# Design review: a nanobody against SecB

The target was the preprotein translocase subunit SecB from Bacteroidota, possibly a single domain of it.

Target sequence: MLEAQKAAFSFESFKVPKFSYDEGNHLGTELNVGFLPSGQYNSESGKFELTLKFVTHDVGNENKVVFELTSISIFKFSPAVPFNEIPPFFYKNAIAIIFPYIRSFISTLTLQADTKLLKLGLMNLSNLEKPLIANTTEV

Starting nanobody (VHH): QVQLQESGGGLVQAGGSLRLSCAASGSTVSEYVMGWYRQAPGKQRELVAVIDDDKIYNADSVKGRFTISRDNAKNTVYLQMDSLRPEDTAVYYCNALDLLRGAREYWGQGTQVTVSS

Structure prediction before any mutation:
């Protein structure tokens, strides 16, 4: 009973505490795009802190970082649940909730920096649940 | 670009054990988030276990019974399945996720596991 087993959670906040853009590191023609999700959960408060790092590397310039963004998103389970009772589909849903904020940030930067280097294509974001789940720890 | 080949599936009685292997070629498994999925007839494919570097996740339905592991020297990921139940009957798929190259996924062909009562 998937719907009957959903935990109640809310999306509390999103911020980008760190980013960098160095056009000078782009000397080659190819950029690789990477994602690095992780989480920290406090089972007493029900607070889930999701960190998602987005990075582009210039393959033709020793894989130097052209763009880096670290986002922090806060979710709250009300009531708090034990760590082992976080429903597995929370991780996929959390990624889906925060990605439009990241896309909006990058779109704004693209316009202001007059660049096309940071274009996000169509991506299957559901697969990011794996690294998020694996890199989530209890605090 | 990695190619994945599963092996180790078969027919086993309830309470028995199997070890699935996922041999990788073309790249090293340590560069990927590796996982096992399964799909029973008429059901959606579901995540069973994940290994990312030294971090491991197991789905609640298999926790304590299944163990994912990685042998970098053999470039192989394993799923040790103990205390098997008829509801574990499914096609098991190995999956590699390349976080550094656009979150691209690579899939094995699948291996059938059948658990008889």
């Amino acid at each position: 009973m998937l719907e009957a087993q959903k935990a109640a959670f809310s999306f509390e906040s999103f911020k980008v505490p760190k980013f960098s853009y160095d056009e000078g590191n782009h000397l080659g023609t190819e950029l690789n795009v990477g994602f690095l999700p992780s989480g920290q959960y406090n089972s007493e408060s029900g607070k889930f802190e999701l960190t998602l790092k987005f990075v582009t590397h210039d393959v033709g310039n020793e894989n130097k970082v052209v763009f880096e963004l670290t986002s922090i998103s806060i979710f709250k389970f009300s009531p708090a649940v034990p760590f082992n009772e976080i429903p597995p589909f929370f991780y996929k849903n959390a990624i889906a909730i925060i990605f439009p904020y990241i896309r909006s940030f990058i779109s704004t930067l693209t316009l202001q920096a007059d660049t096309k280097l940071l274009k996000l294509g169509l991506m299957n974001l559901s697969n990011l649940e794996k690294p998020l789940i694996a890199n989530t720890t209890e605090v | 670009q990695v190619q994945l080949q599963e092996s180790g599936g078969g027919l086993v009685q309830a309470g028995g054990s199997l070890r699935l292997s996922c041999a990788a070629s073309g790249s090293t498994v340590s560069e990927y988030v590796m996982g096992w999925y399964r799909q029973a007839p008429g059901k959606q494919r579901e995540l069973v276990a994940v290994i990312d570097d030294d971090k491991i996740y197991n789905a609640d339905s298999v926790k304590g019974r299944f163990t994912i592991s990685r042998d970098n020297a053999k470039n192989t990921v394993y799923l040790q399945m103990d205390s098997l139940r008829p509801e574990d009957t499914a096609v098991y798929y190995c999956n590699a996720l390349d976080l550094l190259r656009g979150a691209r996924e690579y899939w094995g062909q699948g291996t059938q596991v059948t658990v008889s009562s």

The site combined a strand, target Leu31 to Pro37, with a mostly helical stretch, target Met123 to Asn135. The nanobody's CDR3 hydrogen-bonded to the strand backbone, while CDR1, CDR2, framework residues and other parts of CDR3 met the helical stretch, clustering around target Lys130.

All structures and binding effects described here were predicted by computation rather than measured. Numbering runs sequentially along each chain, not by an antibody scheme. Every edit was in the binder and was made on the current lead, initially the starting design.

## Round 1

Within the binder, changing Arg101 to Tyr sharply decreased predicted affinity. This CDR3 arginine had only grazed target Asn32 and Val33, yet the variant could not be placed reliably. Such light contacts did not explain the loss, and the edit was dropped.

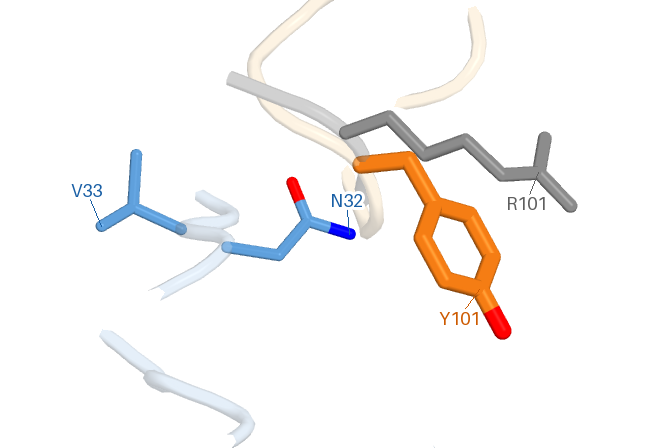
Arg101 to Tyr beside target Asn32 and Val33, with the old side chain gray, the new one orange and target residues blue. These views use one predicted model apiece and draw its polar contacts as dashes; the text counts only contacts that most of the models share.

## Round 2

Introducing Val50 to Ile, Leu99 to Ala and Glu105 to Lys brought a steep decline in predicted binding. No dependable pose emerged. Binder Val50 had rested against target Lys130 and Ala134, Leu99 against target Pro131, and Glu105 had formed a salt bridge with target Lys130. Reversing that charge may have caused repulsion, though no edit was isolated.

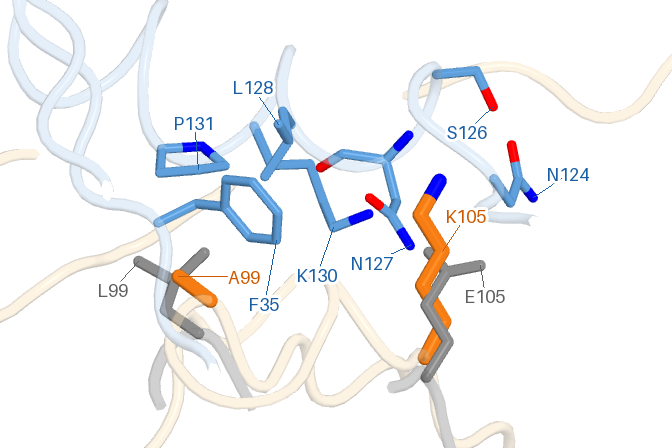
Glu105 to Lys and Leu99 to Ala, overlaid on the earlier pose near target Phe35, Asn127, Lys130 and Pro131.

## Round 3

Following Tyr57 to Trp, Asn95 to Asp and Leu97 to Asp, modelled binding was greatly reduced. Binder Tyr57 had touched target Ile133, Asn95 had hydrogen-bonded to target Lys130, and Leu97 had covered target Asn127, Lys130 and Pro131. Acids might seem natural partners for lysine, but burying them is costly and Asp97 gave up a hydrophobic side chain. With the pose uncertain, that explanation remained tentative.

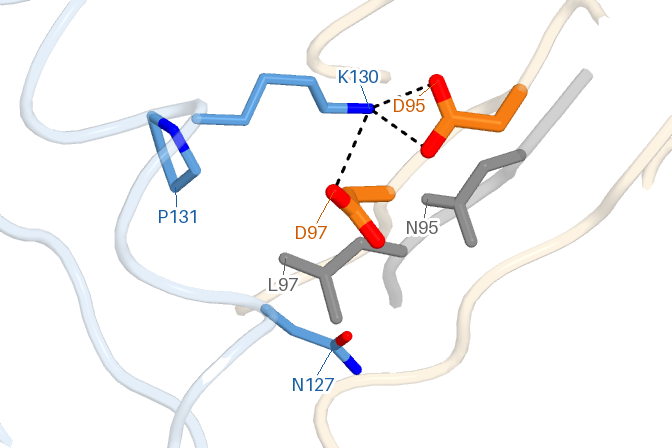
Leu97 to Asp and Asn95 to Asp near target Asn127, Lys130 and Pro131.

## Round 4

Changing Asp52 to Tyr, Leu100 to Lys and Arg101 to Pro lowered predicted affinity considerably. Binder Asp52, in CDR2, had hydrogen-bonded to target Asn135, while the other two residues only brushed the target strand. The variant lacked a credible pose, and this round alone could not assign blame.

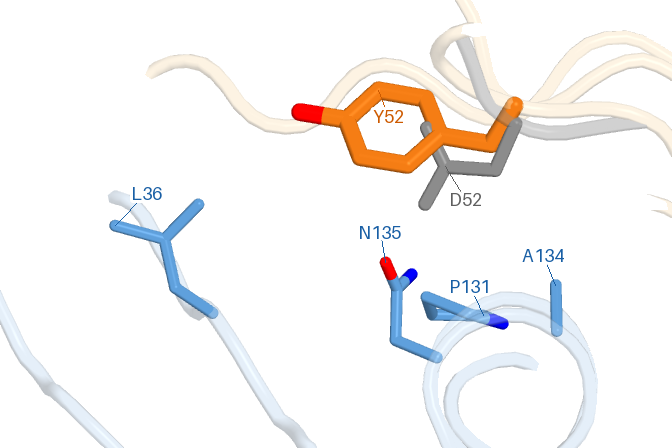
Asp52 to Tyr, overlaid on the earlier pose near target Leu36, Pro131, Ala134 and Asn135.

## Round 5

Introducing Arg101 to Pro alone produced a large drop in computed binding, again without a reliable pose. Proline was therefore enough to account for round 4. It restricts the backbone and might have distorted CDR3 beside target Asn32 and Val33. Since tyrosine also fared badly, arginine may have supported the loop in a way its contacts did not reveal.

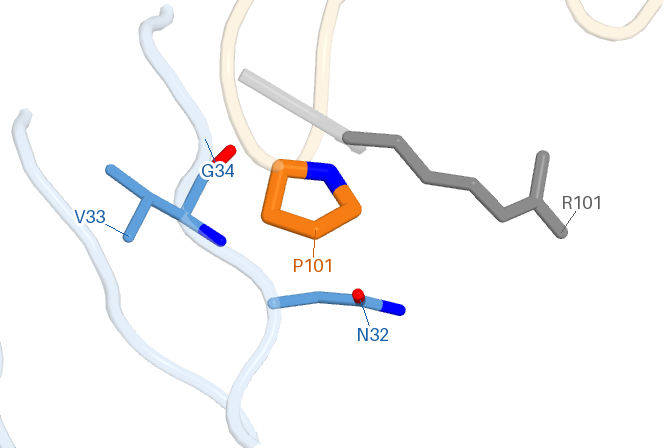
Arg101 to Pro, overlaid on the earlier pose beside target Asn32, Val33 and Gly34.

## Round 6

Following Val33 to Tyr in CDR1, predicted binding was much weaker. The binder's valine had sat against target Lys130 and Pro131. No trustworthy pose was found for the variant, plausibly because an aromatic ring was too bulky so close to the helix.

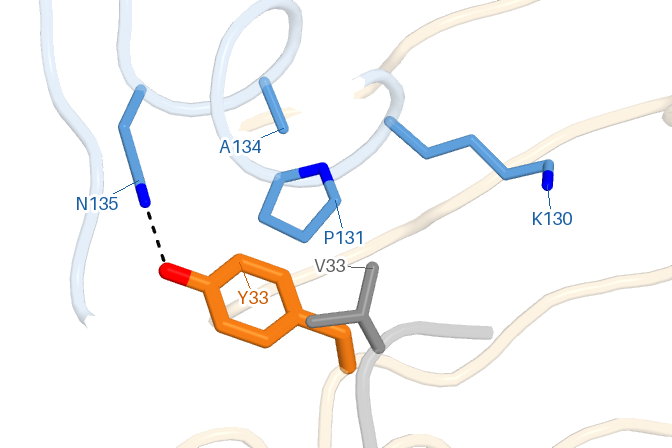
Binder Val33 to Tyr near target Lys130, Pro131, Ala134 and Asn135.

## Round 7

Changing Lys55 to Met, Tyr57 to Val and Leu97 to Trp greatly decreased modelled affinity. The two CDR2 residues had contacted target Ala134 and Ile133, respectively. Valine offered less reach, and tryptophan may have crowded the space binder Leu97 filled beside target Lys130 and Pro131. The placement was too uncertain to separate these possibilities.

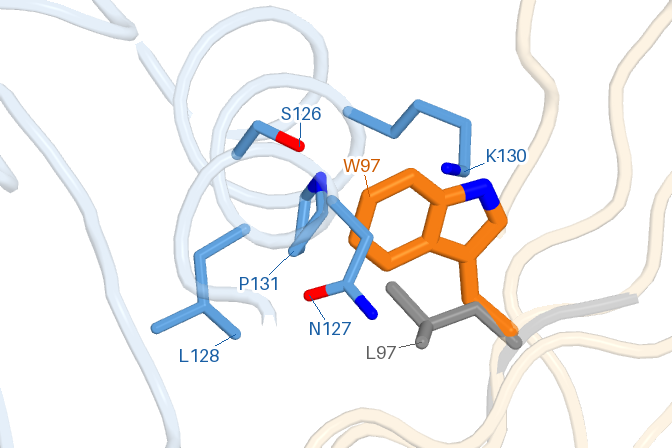
Leu97 to Trp, overlaid on the earlier pose near target Asn127, Lys130 and Pro131.

## Round 8

Introducing Tyr57 to Gly, Ala103 to Arg and Glu105 to Pro led to a marked fall in expected binding. The complex could not be modelled convincingly. The edits removed the ring touching target Ile133, put a charge where alanine had met target Phe35, and eliminated the salt bridge to target Lys130. Any of these could have contributed, and the starting design remained the current lead.

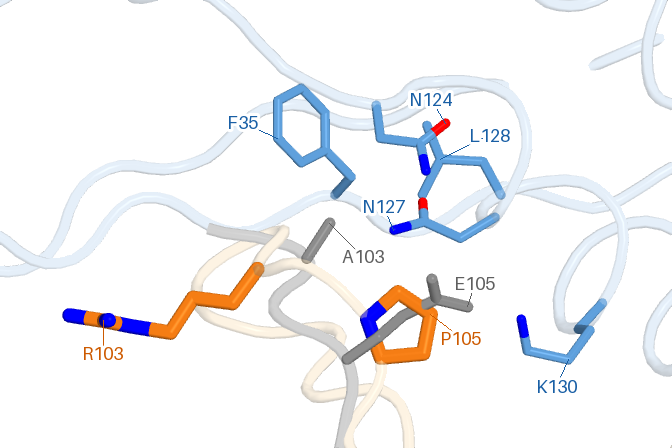
Ala103 to Arg and Glu105 to Pro, overlaid on the earlier pose near target Phe35, Asn127 and Lys130.

## Round 9

Following Ala103 to Leu, predicted binding was greatly enhanced. Leucine kept alanine's contact with target Phe35 and its backbone hydrogen bond to target Asn127, and also reached target Met123 and Leu128. It apparently filled a hydrophobic patch between strand and helix that alanine was too short to cover. Elsewhere, binder Tyr57 gained contact with target Ala134, and binder Leu99 with target Leu36. This variant became the current lead.

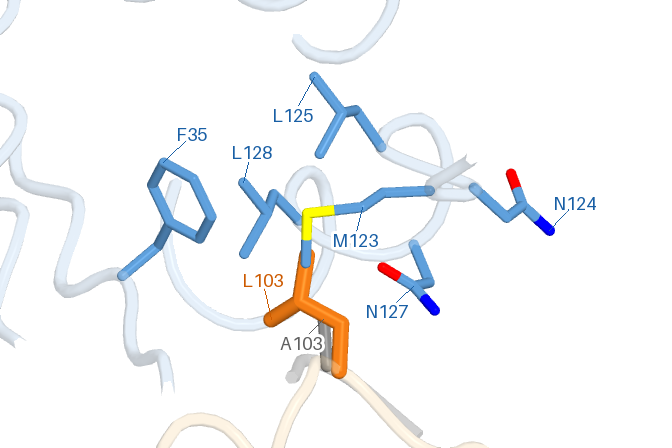
Ala103 to Leu among target Phe35, Met123, Leu125, Asn127 and Leu128.

## Round 10

Changing Gly102 to Asn substantially decreased predicted affinity. The glycine had made a backbone-to-backbone hydrogen bond with target Val33. Asparagine can make the same bond, but this variant had no dependable pose, and the contacts offered no explanation. The edit was not kept.

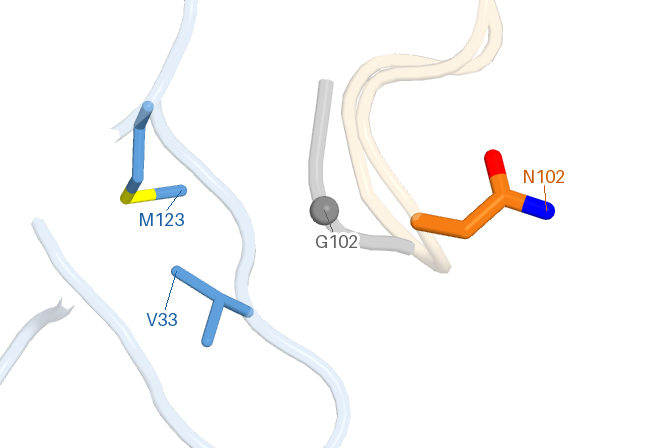
Gly102 to Asn near target Val33 and Met123.

## Round 11

Introducing Leu99 to Phe caused a steep decline in modelled binding. Leucine had lain against target Leu36 and Pro131 while its backbone paired with target Phe35. The ring may have fitted less well between strand and helix, although no reliable pose was available to show this.

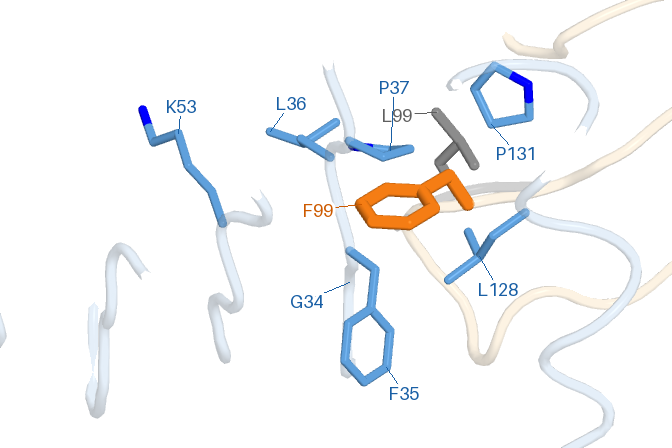
Leu99 to Phe, overlaid on the earlier pose near target Phe35, Leu36 and Pro131.

## Round 12

Following Asp52 to Phe, Tyr57 to Trp and Leu99 to Phe, predicted binding was reduced, though less severely than in round 11. Binder Phe52 traded the hydrogen bond to target Asn135 for packing against target Leu36, Pro131 and Asn135, while Trp57 kept tyrosine's partners. Binder Phe99 retained the backbone pairing but lost target Pro131.

Binder Lys55 moved from target Ala134 to a hydrogen bond with Asn135, and binder Leu103 lost target Met123. The other edits seemed to offset Phe99 only partly, and the current lead stood.

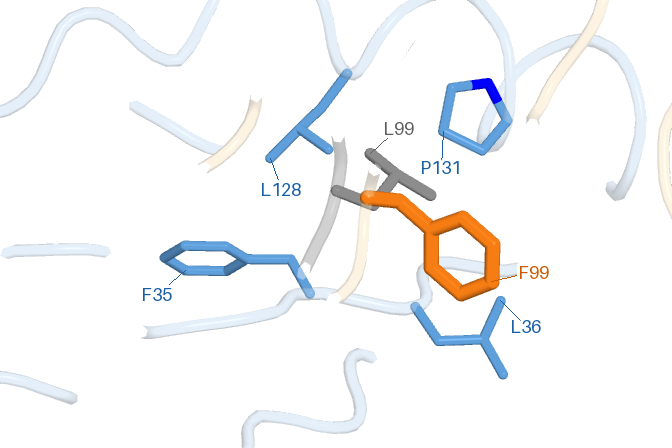
Leu99 to Phe near target Phe35, Leu36, Leu128 and Pro131.

## Round 13

Changing Asp52 to Trp, Leu99 to Ile and Leu100 to Met increased predicted affinity. Binder Trp52 gave up the hydrogen bond to target Asn135 and spread across target Leu36, Pro131 and Asn135. Binder Ile99 kept the backbone pairing but no longer touched target Leu36 or Pro131, so tryptophan may have compensated by covering that nonpolar surface.

Binder Met100 added target Gly34 to leucine's contact with Leu36, and binder Leu103 reached target Leu125. No edit could be credited alone, and all three entered the current lead.

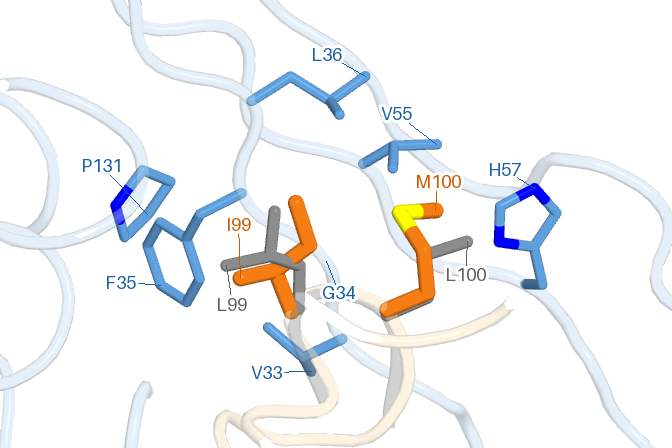
Leu99 to Ile and Leu100 to Met near target Gly34, Phe35, Leu36 and Pro131.

## Round 14

Introducing Val33 to Glu, Tyr57 to Phe and Leu103 to Gln brought a large loss of computed binding. The pose became uncertain. Binder Tyr57 lost only its hydroxyl, but the other edits put polar groups against target Pro131 and the patch of Phe35, Leu125 and Leu128. Lost hydrophobic packing was a plausible cause.

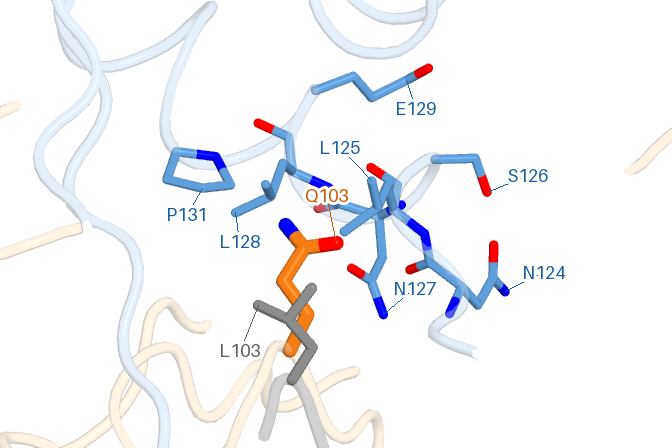
Leu103 to Gln, overlaid on the earlier pose near target Leu125, Asn127 and Leu128.

## Round 15

Following Ile99 to Val, Met100 to Asp and Leu103 to Pro, expected binding was far weaker. No convincing complex emerged. Valine shortened a residue paired with target Phe35, and aspartate brought charge toward target Gly34 and Leu36. Proline lacks both leucine's reach and a backbone NH, so it may have disrupted the packing and the bond to target Asn127.

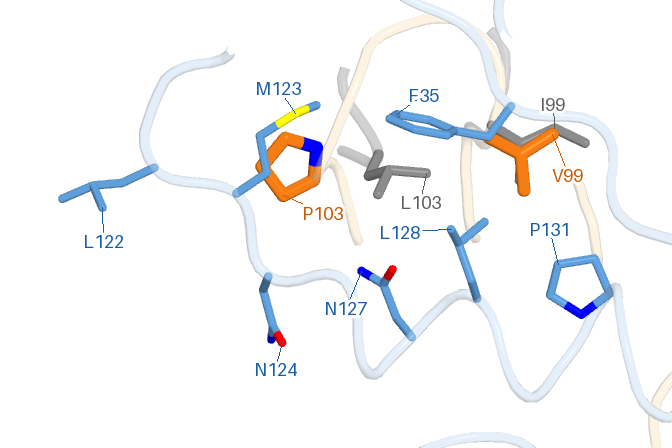
Leu103 to Pro and Ile99 to Val, overlaid on the earlier pose near target Phe35, Asn127, Leu128 and Pro131.

## Round 16

Changing Leu97 to Phe, Gly102 to Ser and Glu105 to Ala sharply lowered predicted affinity, leaving no reliable pose. The edits added bulk beside target Lys130 and Pro131, introduced a side chain next to target Val33, and removed the salt bridge to Lys130. Their effects could not be separated, and none was kept.

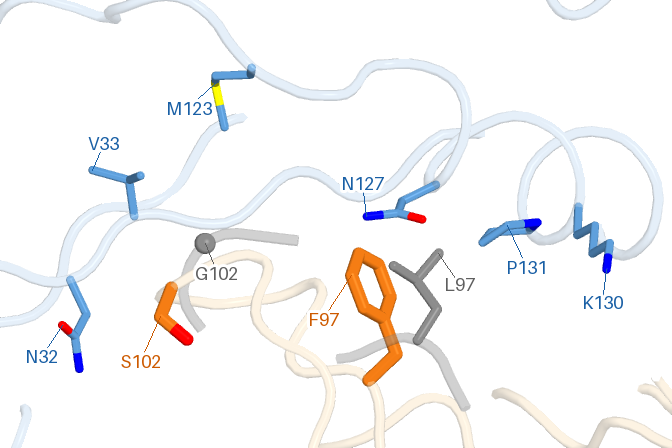
Leu97 to Phe and Gly102 to Ser near target Val33, Met123, Lys130 and Pro131.

## Round 17

Introducing Asp53 to Gly, Ile99 to Leu and Gly102 to Asn gave an improvement in predicted binding. Binder position 53, in CDR2, made no lasting target contact before or after. Binder Leu99 regained target Pro131, while Met100 lost target Leu36. Binder Asn102 kept the backbone pairing with target Val33, added hydrogen bonds to that backbone and to target Asn32, and touched target Met123.

The same asparagine had fared badly in round 10, when the binder lacked Trp52, Gly53 and Met100. Its effect therefore seemed to depend on the surrounding sequence. All three edits were carried forward.

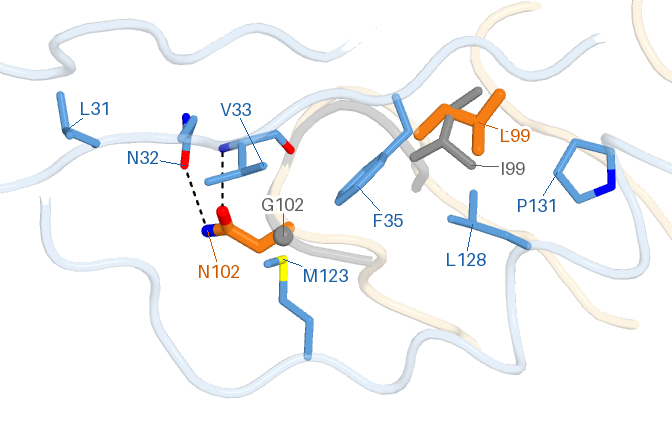
Ile99 to Leu and Gly102 to Asn near target Asn32, Val33, Phe35, Met123 and Pro131.

## The final design

The round 17 variant was the best overall, with a confidently modelled interface and far stronger predicted binding than the start. It carried Asp52 to Trp, Asp53 to Gly, Leu100 to Met, Gly102 to Asn and Ala103 to Leu.

Final sequence: QVQLQESGGGLVQAGGSLRLSCAASGSTVSEYVMGWYRQAPGKQRELVAVIWGDKIYNADSVKGRFTISRDNAKNTVYLQMDSLRPEDTAVYYCNALDLMRNLREYWGQGTQVTVSS

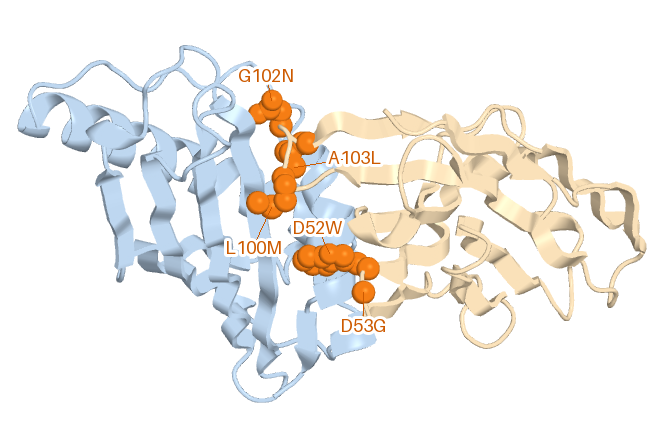
The final complex, with the target pale blue, the binder pale orange and side chains that differ from the start as orange spheres.

## What this target wants from a binder

The predictions favored a CDR3 paired with the target strand through the backbones of binder positions 99 and 102. The clearest side-chain preference was leucine at binder position 103, against target Phe35, Leu125 and Leu128. Leucine or isoleucine suited position 99. Trp52 over target Leu36 and Pro131, Met100 beside target Gly34, and Asn102 bonding to the strand were favored only as parts of combinations.

Around target Lys130, the best design retained binder Val33, Tyr37, Leu47, Val50 and Leu97 for packing and Asn95 for a hydrogen bond. Binder Lys55 and Tyr57 covered target Ile133 to Asn135. Every variant replacing binder Glu105 fared badly, although that change was never isolated and its salt bridge was not among the final contacts.

The predictions argued most directly against binder Tyr33, Phe99, and Tyr101 or Pro101. On weaker evidence from combined edits, they also disfavored acidic or aromatic residues at position 97, and polar residues, charges or proline at position 103.